# Notes on a Minibinder for a RelE/ParE Family Toxin

The target was a type II toxin-antitoxin system toxin of the RelE/ParE family, from Atopobiaceae. In nature, such toxins are held in check by a partner antitoxin. No binding experiment stands behind these notes: structures and outcomes alike were computed, not measured.

Target sequence: MSEYSVEISPGVLEDLRAIQTHIVTELGSPIAAEKTVQRMLDVLKGLERLPLRNRALTTLDNGRELRRAKSDSFLALYNVGNNTVYVLGIVYGKSDVERRISRLF

Starting binder sequence: MVSIDKVKRLIEIREEFVEIIEFKKKNKDGNKEEIKEKIEKIREKYGGTAARFLKALIKIVLSSSDPKEITPQVLWDAFIKFLKKD

Modelled complex:
Amino acid sequence: MSEYSVEISPGVLEDLRAIQTHIVTELGSPIAAEKTVQRMLDVLKGLERLPLRNRALTTLDNGRELRRAKSDSFLALYNVGNNTVYVLGIVYGKSDVERRISRLF
Amino acid sequence: MVSIDKVKRLIEIREEFVEIIEFKKKNKDGNKEEIKEKIEKIREKYGGTAARFLKALIKIVLSSSDPKEITPQVLWDAFIKFLKKD
């Protein structure tokens, strides 16, 4: 069984920071915010195996498929290359997906 | 781009320091020895893997007179700056 490398863009680091800040602000719990980030990172790590298992959200203009992986109320958006999964962003729920797609491309 | 493995390892280190800051907030006066013990265990666990990042976080925790000033944002800024330099 071949495994993919999982690579994260700098924008995703800022998305993780926004998630952490949001949970601290709304729930007042730094511990809960850290656990939420941990769960998202575990989901992203899991993309090393069978990243094509998640159905494509859409096909982009360059022919690449945009896929999603869910963690809590968040969606990680990614592409799959030859041996590499490229994580492009993390958004809050389905309502933000279309807006983020326009910013990625 | 940054590998998921590097991000996870650095986030684990950051999370250990969040716990120390929460402990420091609750035990403001006179638990300096216990905080140094907690930091020493982190040094042993993560060793030379991210020594510059560890050093930066230790400095933040030990130099602050008010743990409430060490917000989660401060620790995220250190984490992001370290990743951008590497």
């Amino acid at each position: 069984m071949s495994e993919y490398s999982v690579e994260i863009s700098p924008g995703v680091l800022e998305d993780l920071r926004a998630i952490q800040t949001h949970i601290v602000t709304e729930l007042g719990s730094p511990i809960a915010a850290e656990k939420t980030v941990q769960r998202m990172l575990d989901v992203l790590k899991g993309l090393e195996r069978l990243p094509l298992r998640n159905r494509a959200l859409t096909t982009l203009d360059n022919g690449r498929e945009l896929r999603r992986a869910k963690s809590d109320s968040f969606l990680a958006l990614y592409n799959v290359g030859n041996n590499t999964v490229y994580v492009l962003g993390i958004v809050y729920g389905k309502s933000d997906v279309e807006r983020r797609i326009s910013r990625l491309f | 781009m940054v590998s998921i493995d590097k991000v996870k390892r650095l986030i684990e280190i950051r999370e250990e320091f969040v716990e120390i800051i929460e402990f420091k907030k609750k035990n403001k006066d006179g638990n300096k020895e216990e905080i140094k013990e907690k930091i020493e265990k982190i040094r042993e666990k993560y060793g030379g893997t991210a020594a510059r990042f560890l050093k930066a976080l230790i400095k933040i925790v030990l130099s602050s007179s008010d743990p409430k000033e060490i917000t989660p944002q401060v620790l995220w800024d250190a984490f992001i700056k370290f990743l951008k330099k590497d």

The starting design was an 86-residue helical minibinder that met the target through three regions. Its N-terminal loop ran beside a target strand: binder M1 touched E7, I8, S9 and Y86, and V2 paired backbone to backbone with I8. Helix 1 lay over the target's helical surface. There, I4 and V7 reached a greasy patch including I8 and L41, while D5, K8 and R14 formed salt bridges with K45, D42 and E34. Helix 4 brought W76 against L16, R17 and Q20, D77 into a salt bridge with R17, and L83 against L13.

Each variant below was built on the running best, the strongest predicted design up to that point. A swap was carried forward only if its variant took that place.

Variant 1. The V2I variant was predicted to bind the target about as tightly as the running best, so the starting design stayed in place. Position 2 is in the binder's N-terminal loop. I2 kept the backbone pairing with target I8 and added contact with L13, while neighboring I4 lost its contact with I8. The gain and the loss may roughly have cancelled.

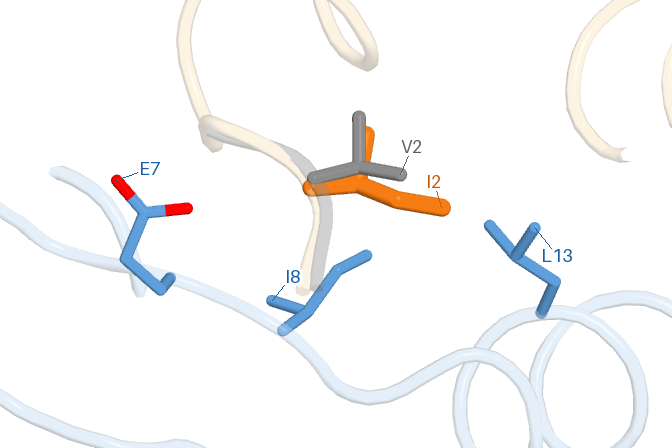
Close-up of V2I in the binder, with the old side chain gray, the new one orange, and target residues E7, I8 and L13 blue. Only one of the repeated predictions is pictured each time, with dashes for its possible hydrogen bonds; the text counts only contacts that most of the models share.

Variant 2. The predicted effect of V2L+I4R on binding was strongly unfavorable, and neither swap was kept. I4, near the start of helix 1, had touched target V6, I8, L41, L44 and K45. The variant's interface could not be modelled reliably, so its new contacts are unknown. A charged arginine is a plausible misfit for that mostly greasy pocket, but V2L changed too, and the blame cannot be divided.

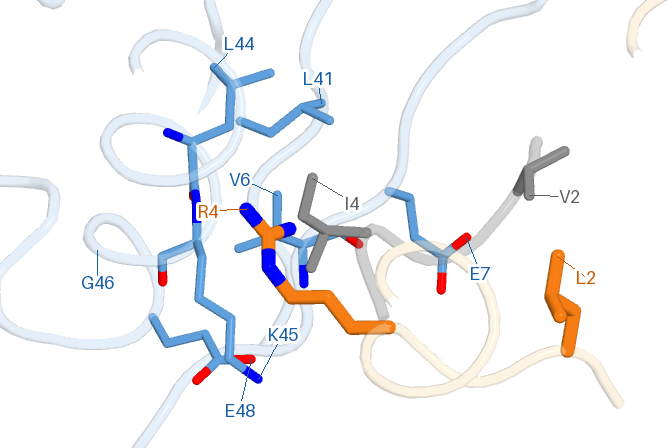
Close-up of V2L+I4R laid onto the earlier design's pose, with target residues V6, E7, L41, L44, K45, G46 and E48.

Variant 3. Against the running best, the I4L+R14T+W76I+I80Q variant lost on predicted affinity by a wide margin, and the starting design remained the base. Before the swaps, R14 had bridged to target E34, W76 had covered L16, R17 and Q20, and I80 had made only marginal contact with L13, E14 and R17. Again, no trustworthy interface was obtained. T14 could not have carried R14's charge, and I76 lacked tryptophan's broad ring, but four simultaneous swaps leave the cause open.

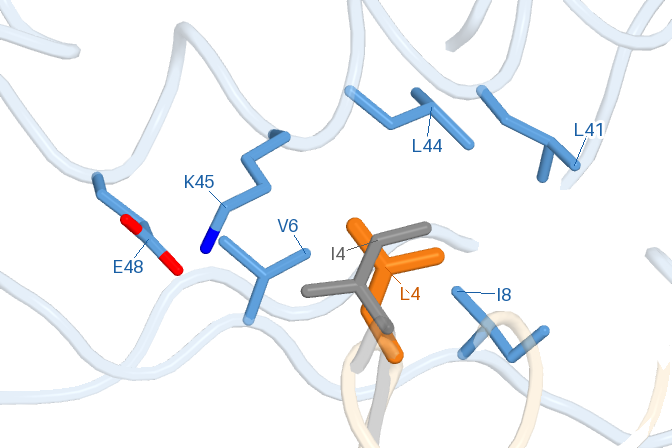
Close-up of I4L in the binder, with target residues V6, I8, L41, L44, K45 and E48.

Variant 4. The L83T variant was predicted to associate with the target far more readily than the running best, and it became the new one. Position 83 is near the end of helix 4. T83 still touched target L13, as L83 had. Nearby, I80 gained contact with E14 and K84 with L13, while K8 lost its contact with K45. Being a single swap, L83T earns the credit, though these modest contact changes do not explain so large a predicted gain.

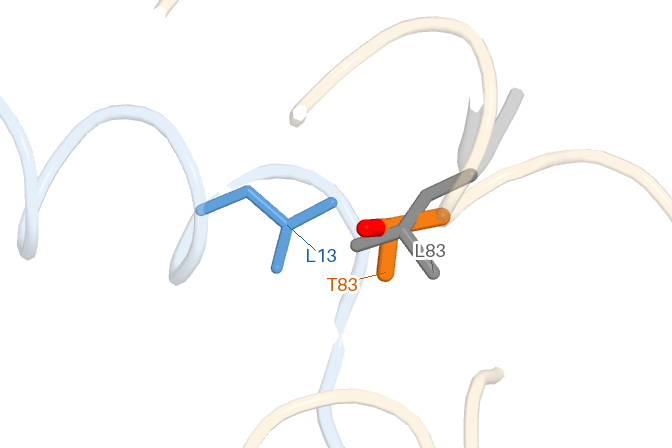
Close-up of L83T in the binder, with target residue L13.

Variant 5. Per the model, V7I+I80M probably impaired recognition of the target, and the L83T design was retained. V7, on helix 1, had touched target I8, L13 and L41; I7 lost the I8 contact. On helix 4, M80 kept I80's contacts with L13 and E14. Several glutamate and lysine side chains also shifted. The larger side chain at position 7 may have fitted less well, but the pair was not separated.

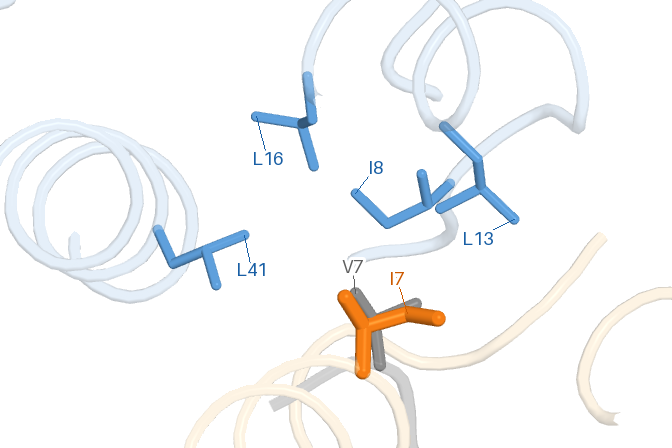
Close-up of V7I in the binder, with target residues I8, L13, L16 and L41.

Variant 6. The M1N+E15F variant was predicted to bind the target more tightly than the running best, and both swaps were carried forward. In the loop, N1 formed a hydrogen bond with target E7 but gave up M1's contacts with S9 and Y86. On helix 1, E15 had sat beside E34, two negative charges close together; F15 instead touched I31, E34, K35 and Q38. Removing that like-charge pairing probably helped, although the share owed to M1N is unknown.

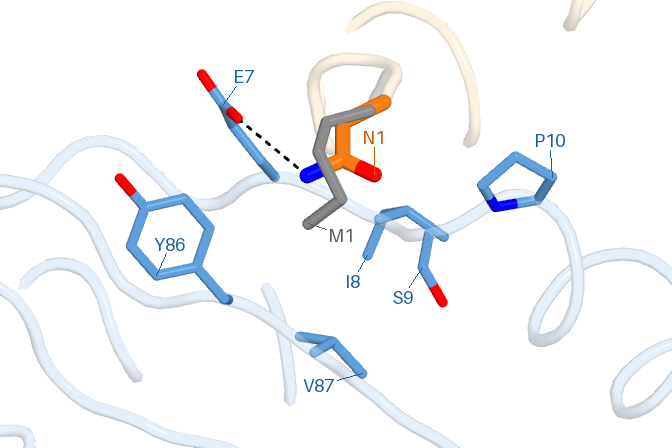
Close-up of M1N in the binder, with target residues E7, I8, S9, P10, Y86 and V87.

Variant 7. The predicted effect of N1L+I11T+R14M+F15L on binding was unfavorable, so none of the four was adopted. L1 lost N1's hydrogen bond to target E7 but reached S9 and Y86. T11 gained hydrogen bonds to Q38 while losing contact with V37. M14 dropped the salt bridge with E34, and L15 touched only E34. The smaller footprint at position 15 may have contributed, but the swaps cannot be ranked.

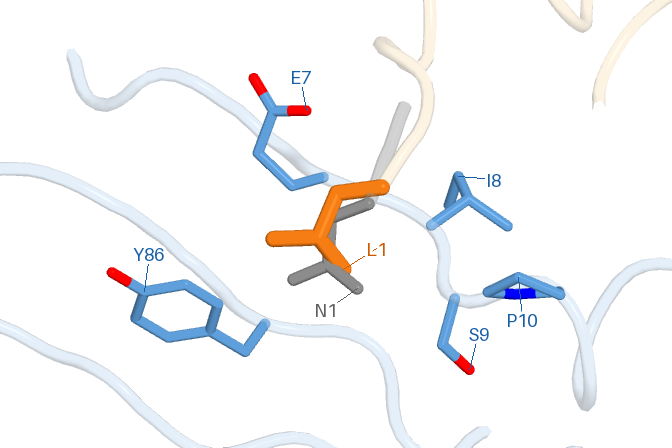
Close-up of N1L in the binder, with target residues E7, I8, S9, P10 and Y86.

Variant 8. Against the running best, the K8Y+F15Y+V18R+I80K variant lost heavily on predicted affinity, and it was set aside. On helix 1, Y8 hydrogen-bonded to target D42 and to the backbone of L41 and D42, but K8's salt bridge with D42 was gone. R18 gained a salt bridge with E34, while Y15 lost steady contact altogether. On helix 4, K80 no longer touched L13. The new polar contacts apparently did not repay the lost ones.

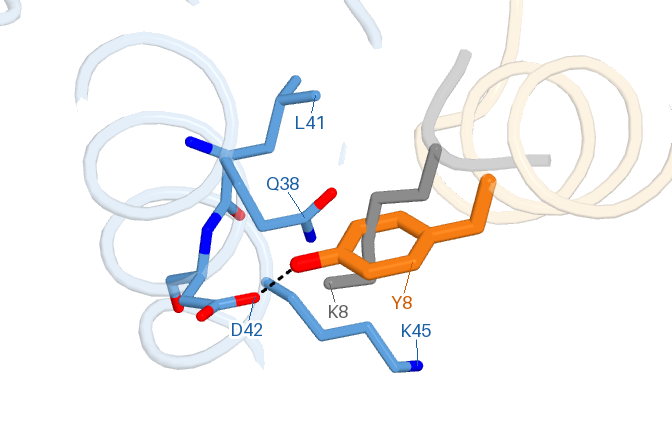
Close-up of K8Y in the binder, with target residues Q38, L41, D42 and K45.

Variant 9. The I11K+E12D+F15Y+D77I variant was predicted to associate with the target less readily than the running best, which therefore stood. In the middle of helix 1, K11 gained a salt bridge with target E34 and kept contact with V37 and L41. Y15 still touched I31 and E34 but lost K35 and Q38, while D12 stayed marginal, like E12. On helix 4, I77 could not replace D77's salt bridge with R17. That lost charge pairing is one possible cost among several.

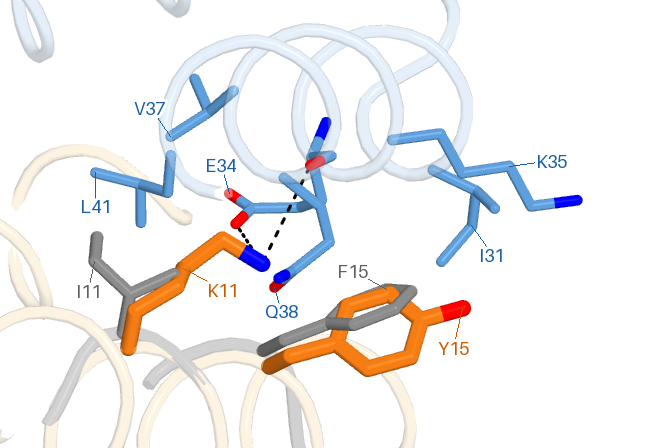
Close-up of I11K+F15Y in the binder, with target residues I31, E34, K35, V37, Q38 and L41.

Variant 10. Per the model, N1E+S3H+R14L+P72I probably enhanced recognition of the target, and all four swaps entered the running best. In the loop, E1 touched target E7 and Y86, and H3 formed a backbone hydrogen bond to E7. L14, on helix 1, gave up R14's salt bridge with E34. On helix 4, I72 made only slight contact with Q20, whereas P72 had touched P30. The better-anchored loop may have helped, but the credit belongs to the set.

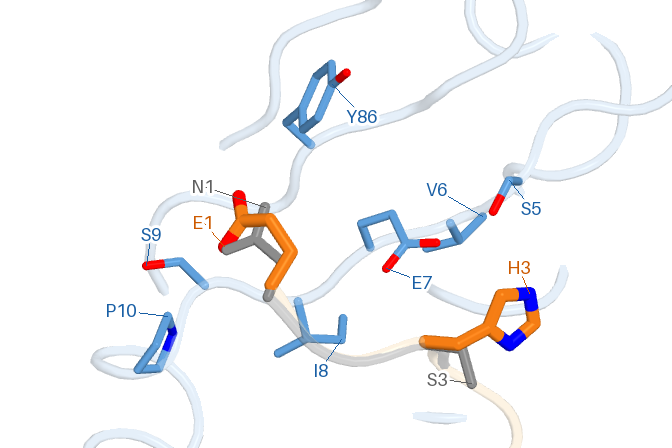
Close-up of N1E+S3H in the binder, with target residues S5, V6, E7, I8, S9, P10 and Y86.

Variant 11. The I4L+I72L+Q73N+F79M variant was predicted to bind the target less tightly than the running best, so its swaps were dropped. L4 preserved I4's backbone pairing with target V6 and its side-chain contacts. On helix 4, L72 touched Q20 more fully. N73 kept one hydrogen bond to R17 but lost the backbone one, and M79 had weaker contact with L13 than F79. These helix 4 losses may matter, but were not tested singly.

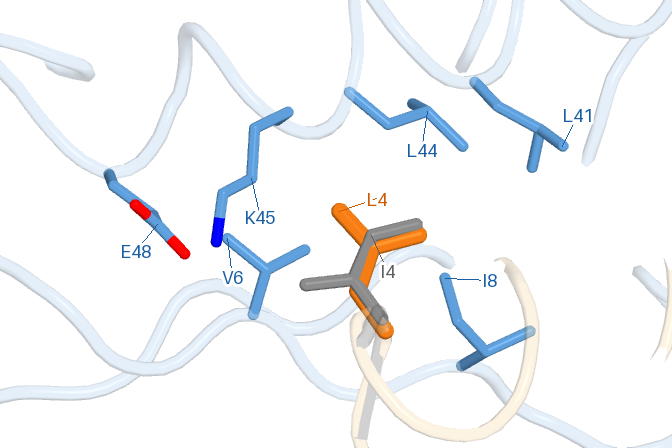
Close-up of I4L in the binder, with target residues V6, I8, L41, L44, K45 and E48.

Variant 12. The predicted effect of W76D on binding was strongly unfavorable, and W76 was retained. On helix 4, W76 had spread over target L16, R17 and Q20 and hydrogen-bonded to Q20. D76 formed a salt bridge with R17 but lost L16 and Q20. This was a single swap, so the predicted loss belongs to it: the new charge pairing probably could not make up for the large aromatic surface.

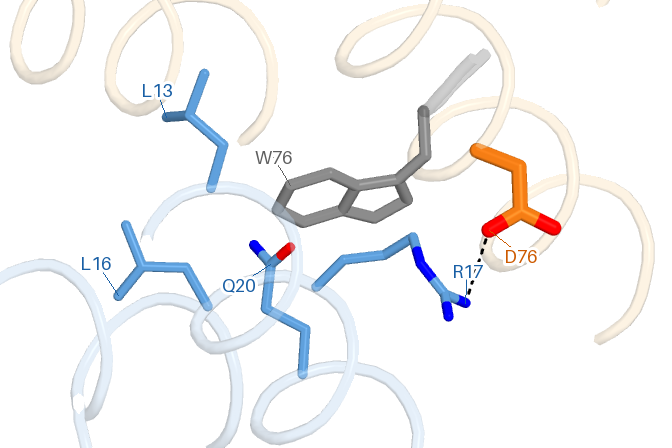
Close-up of W76D in the binder, with target residues L13, L16, R17 and Q20.

Variant 13. Against the running best, the I11A+F15I variant tied on predicted affinity and did not displace it. Both positions are on helix 1. A11 made only slight contact with target Q38 and L41, where I11 had touched L41 more fully. I15 kept E34 and Q38 but lost V37. Smaller nonpolar side chains seemed tolerable here as a pair, though a gain from one could have hidden a cost from the other.

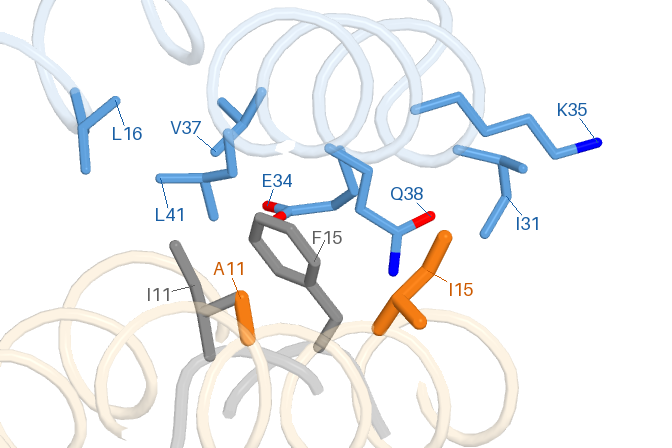
Close-up of I11A+F15I in the binder, with target residues L16, I31, E34, K35, V37, Q38 and L41.

Variant 14. The I11R+E19Q+E22K+I80L variant was predicted to associate with the target far less readily than the running best, and no swap was kept. R11 gained a salt bridge with target E34 and a hydrogen bond to Q20. Farther along helix 1, Q19 lost contact with E34 and K22 lost P30. On helix 4, L80 kept L13 and E14 and added R17. The contacts, with several gains, do not clearly explain so large a drop.

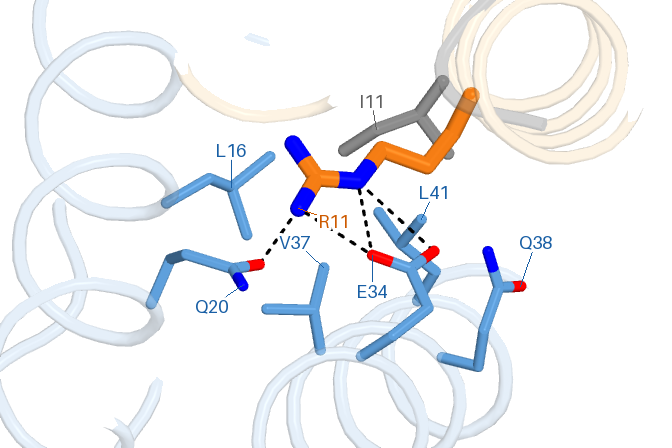
Close-up of I11R in the binder, with target residues L16, Q20, E34, V37, Q38 and L41.

Variant 15. Per the model, V2I+Q73D probably impaired recognition of the target, and the running best was unchanged. I2 kept the loop's backbone pairing with target I8. On helix 4, D73 kept a backbone hydrogen bond to R17 and turned the side-chain hydrogen bond into a salt bridge. Elsewhere V7 lost L41, E19 lost E34 and K84 lost P10. V2I had looked neutral alone in the starting design, which points toward Q73D without proving it.

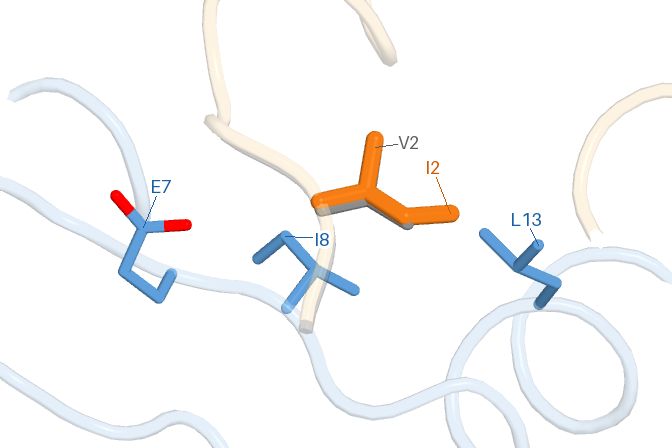
Close-up of V2I in the binder, with target residues E7, I8 and L13.

Variant 16. The E1Q+D77E variant was predicted to bind the target about as tightly as the running best, which was kept. In the loop, Q1 lost contact with target Y86 but hydrogen-bonded to the backbone of S9. On helix 4, E77 barely met R17, and D77's salt bridge disappeared. The new loop bond may have offset that loss, or the salt bridge may count for little.

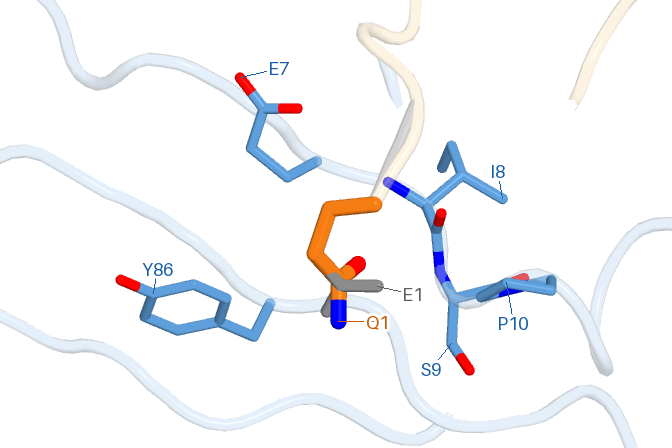
Close-up of E1Q in the binder, with target residues E7, I8, S9, P10 and Y86.

Variant 17. The predicted effect of Q73D+W76Q+I80H+T83F on binding was strongly unfavorable, and all four helix 4 swaps were rejected. D73 lost its hydrogen bonds to target R17, Q76 touched only R17, and H80 lost L13 and E14. F83 kept L13 and added P10. Losing tryptophan's broad contact is a likely contributor, given the single-swap result at position 76, but the other three changes may also have cost affinity.

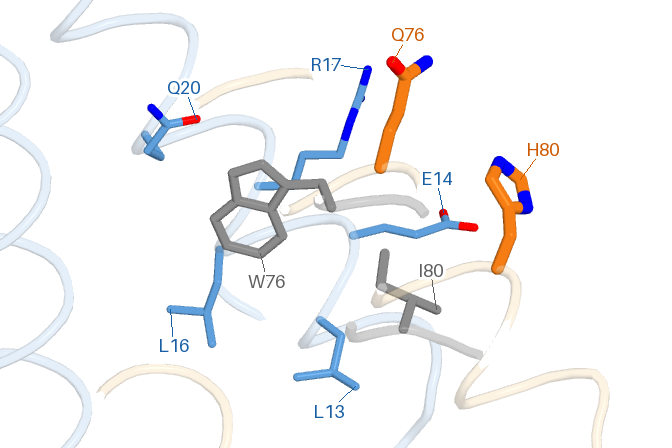
Close-up of W76Q+I80H in the binder, with target residues L13, E14, L16, R17 and Q20.

Variant 18. Against the running best, the V2L+F15W+E19D+D77Y variant lost on predicted affinity by a large margin, so nothing was carried forward. L2 preserved the backbone pairing with target I8. On helix 1, W15 touched E34 but lost V37 and Q38, and the shorter D19 lost E34. On helix 4, Y77 could not maintain D77's salt bridge with R17. A bulkier ring at position 15 evidently did not bring more contact, but the penalty is shared.

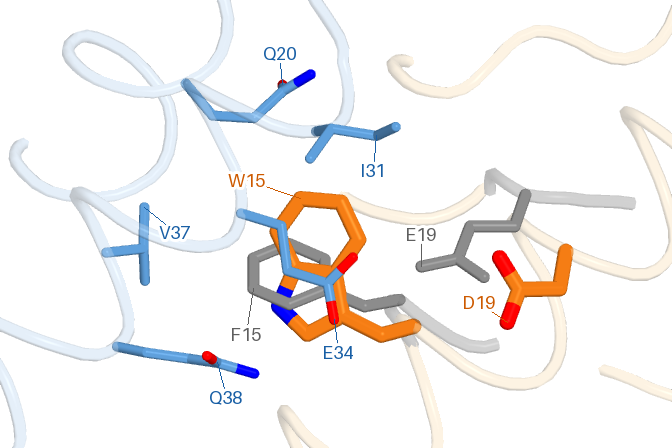
Close-up of F15W+E19D in the binder, with target residues Q20, I31, E34, V37 and Q38.

Variant 19. The V7F+Q73Y variant was predicted to associate with the target far less readily than the running best, which again stayed in place. On helix 1, F7 kept V7's contacts with target I8, L13 and L41 and added L16. On helix 4, Y73 touched T21 but lost both of Q73's hydrogen bonds to R17. That polar loss may have outweighed the extra greasy contact, though a bulky ring at position 7 could also have been costly.

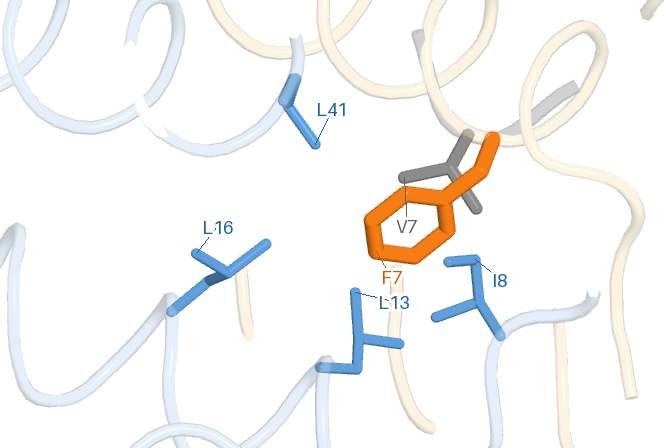
Close-up of V7F in the binder, with target residues I8, L13, L16 and L41.

The overall best was therefore the design reached with variant 10, which carried M1E, S3H, R14L, E15F, P72I and L83T relative to the start. It was predicted to bind far better than the starting design.

Final binder sequence: EVHIDKVKRLIEILFEFVEIIEFKKKNKDGNKEEIKEKIEKIREKYGGTAARFLKALIKIVLSSSDPKEITIQVLWDAFIKFTKKD

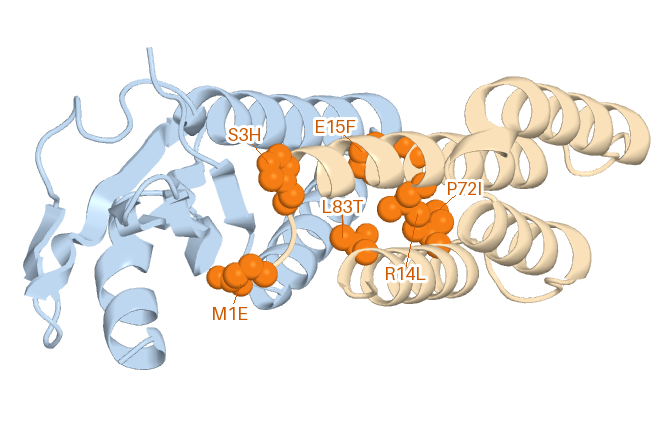
The whole final complex, with the target pale blue, the binder pale orange, and the side chains that differ from the start shown as orange spheres.

What does this target want from a binder? The predictions favor, most clearly, a tryptophan at binder position 76, lying over target L16, R17 and Q20. The single swap to aspartate was costly, and isoleucine and glutamine appeared only in losing sets. Threonine at position 83 has equally direct support, though its contacts do not show why.

At the helix 1 end, the predictions favor keeping I4 and V7 against the greasy patch around target V6, I8, L13 and L41. Every set that altered either one lost, even when contacts survived. Position 15 suits a nonpolar side chain better than an acid beside E34: phenylalanine came in with a gain and isoleucine with a tie, while leucine, tyrosine and tryptophan came with losses. Position 11 seems to accept a small nonpolar residue, and adding a positive charge there to reach E34 brought no predicted benefit.

The loop should keep its backbone pairing with I8. Polar or acidic residues at position 1 appeared in winning or tied sets, and leucine in a losing one. On helix 4, Q73 is worth keeping for its hydrogen bonds to R17, and I80 for its contact with L13; all their replacements came in losing sets, so their separate importance remains uncertain.

Finally, a salt bridge is not automatically a gain. R14's was given up in a winning set and D77's in a tied one, while D76 gained one and still lost badly. The predictions favor preserving well-placed nonpolar and aromatic contacts before adding charge, and testing swaps singly wherever a set leaves the cause unclear.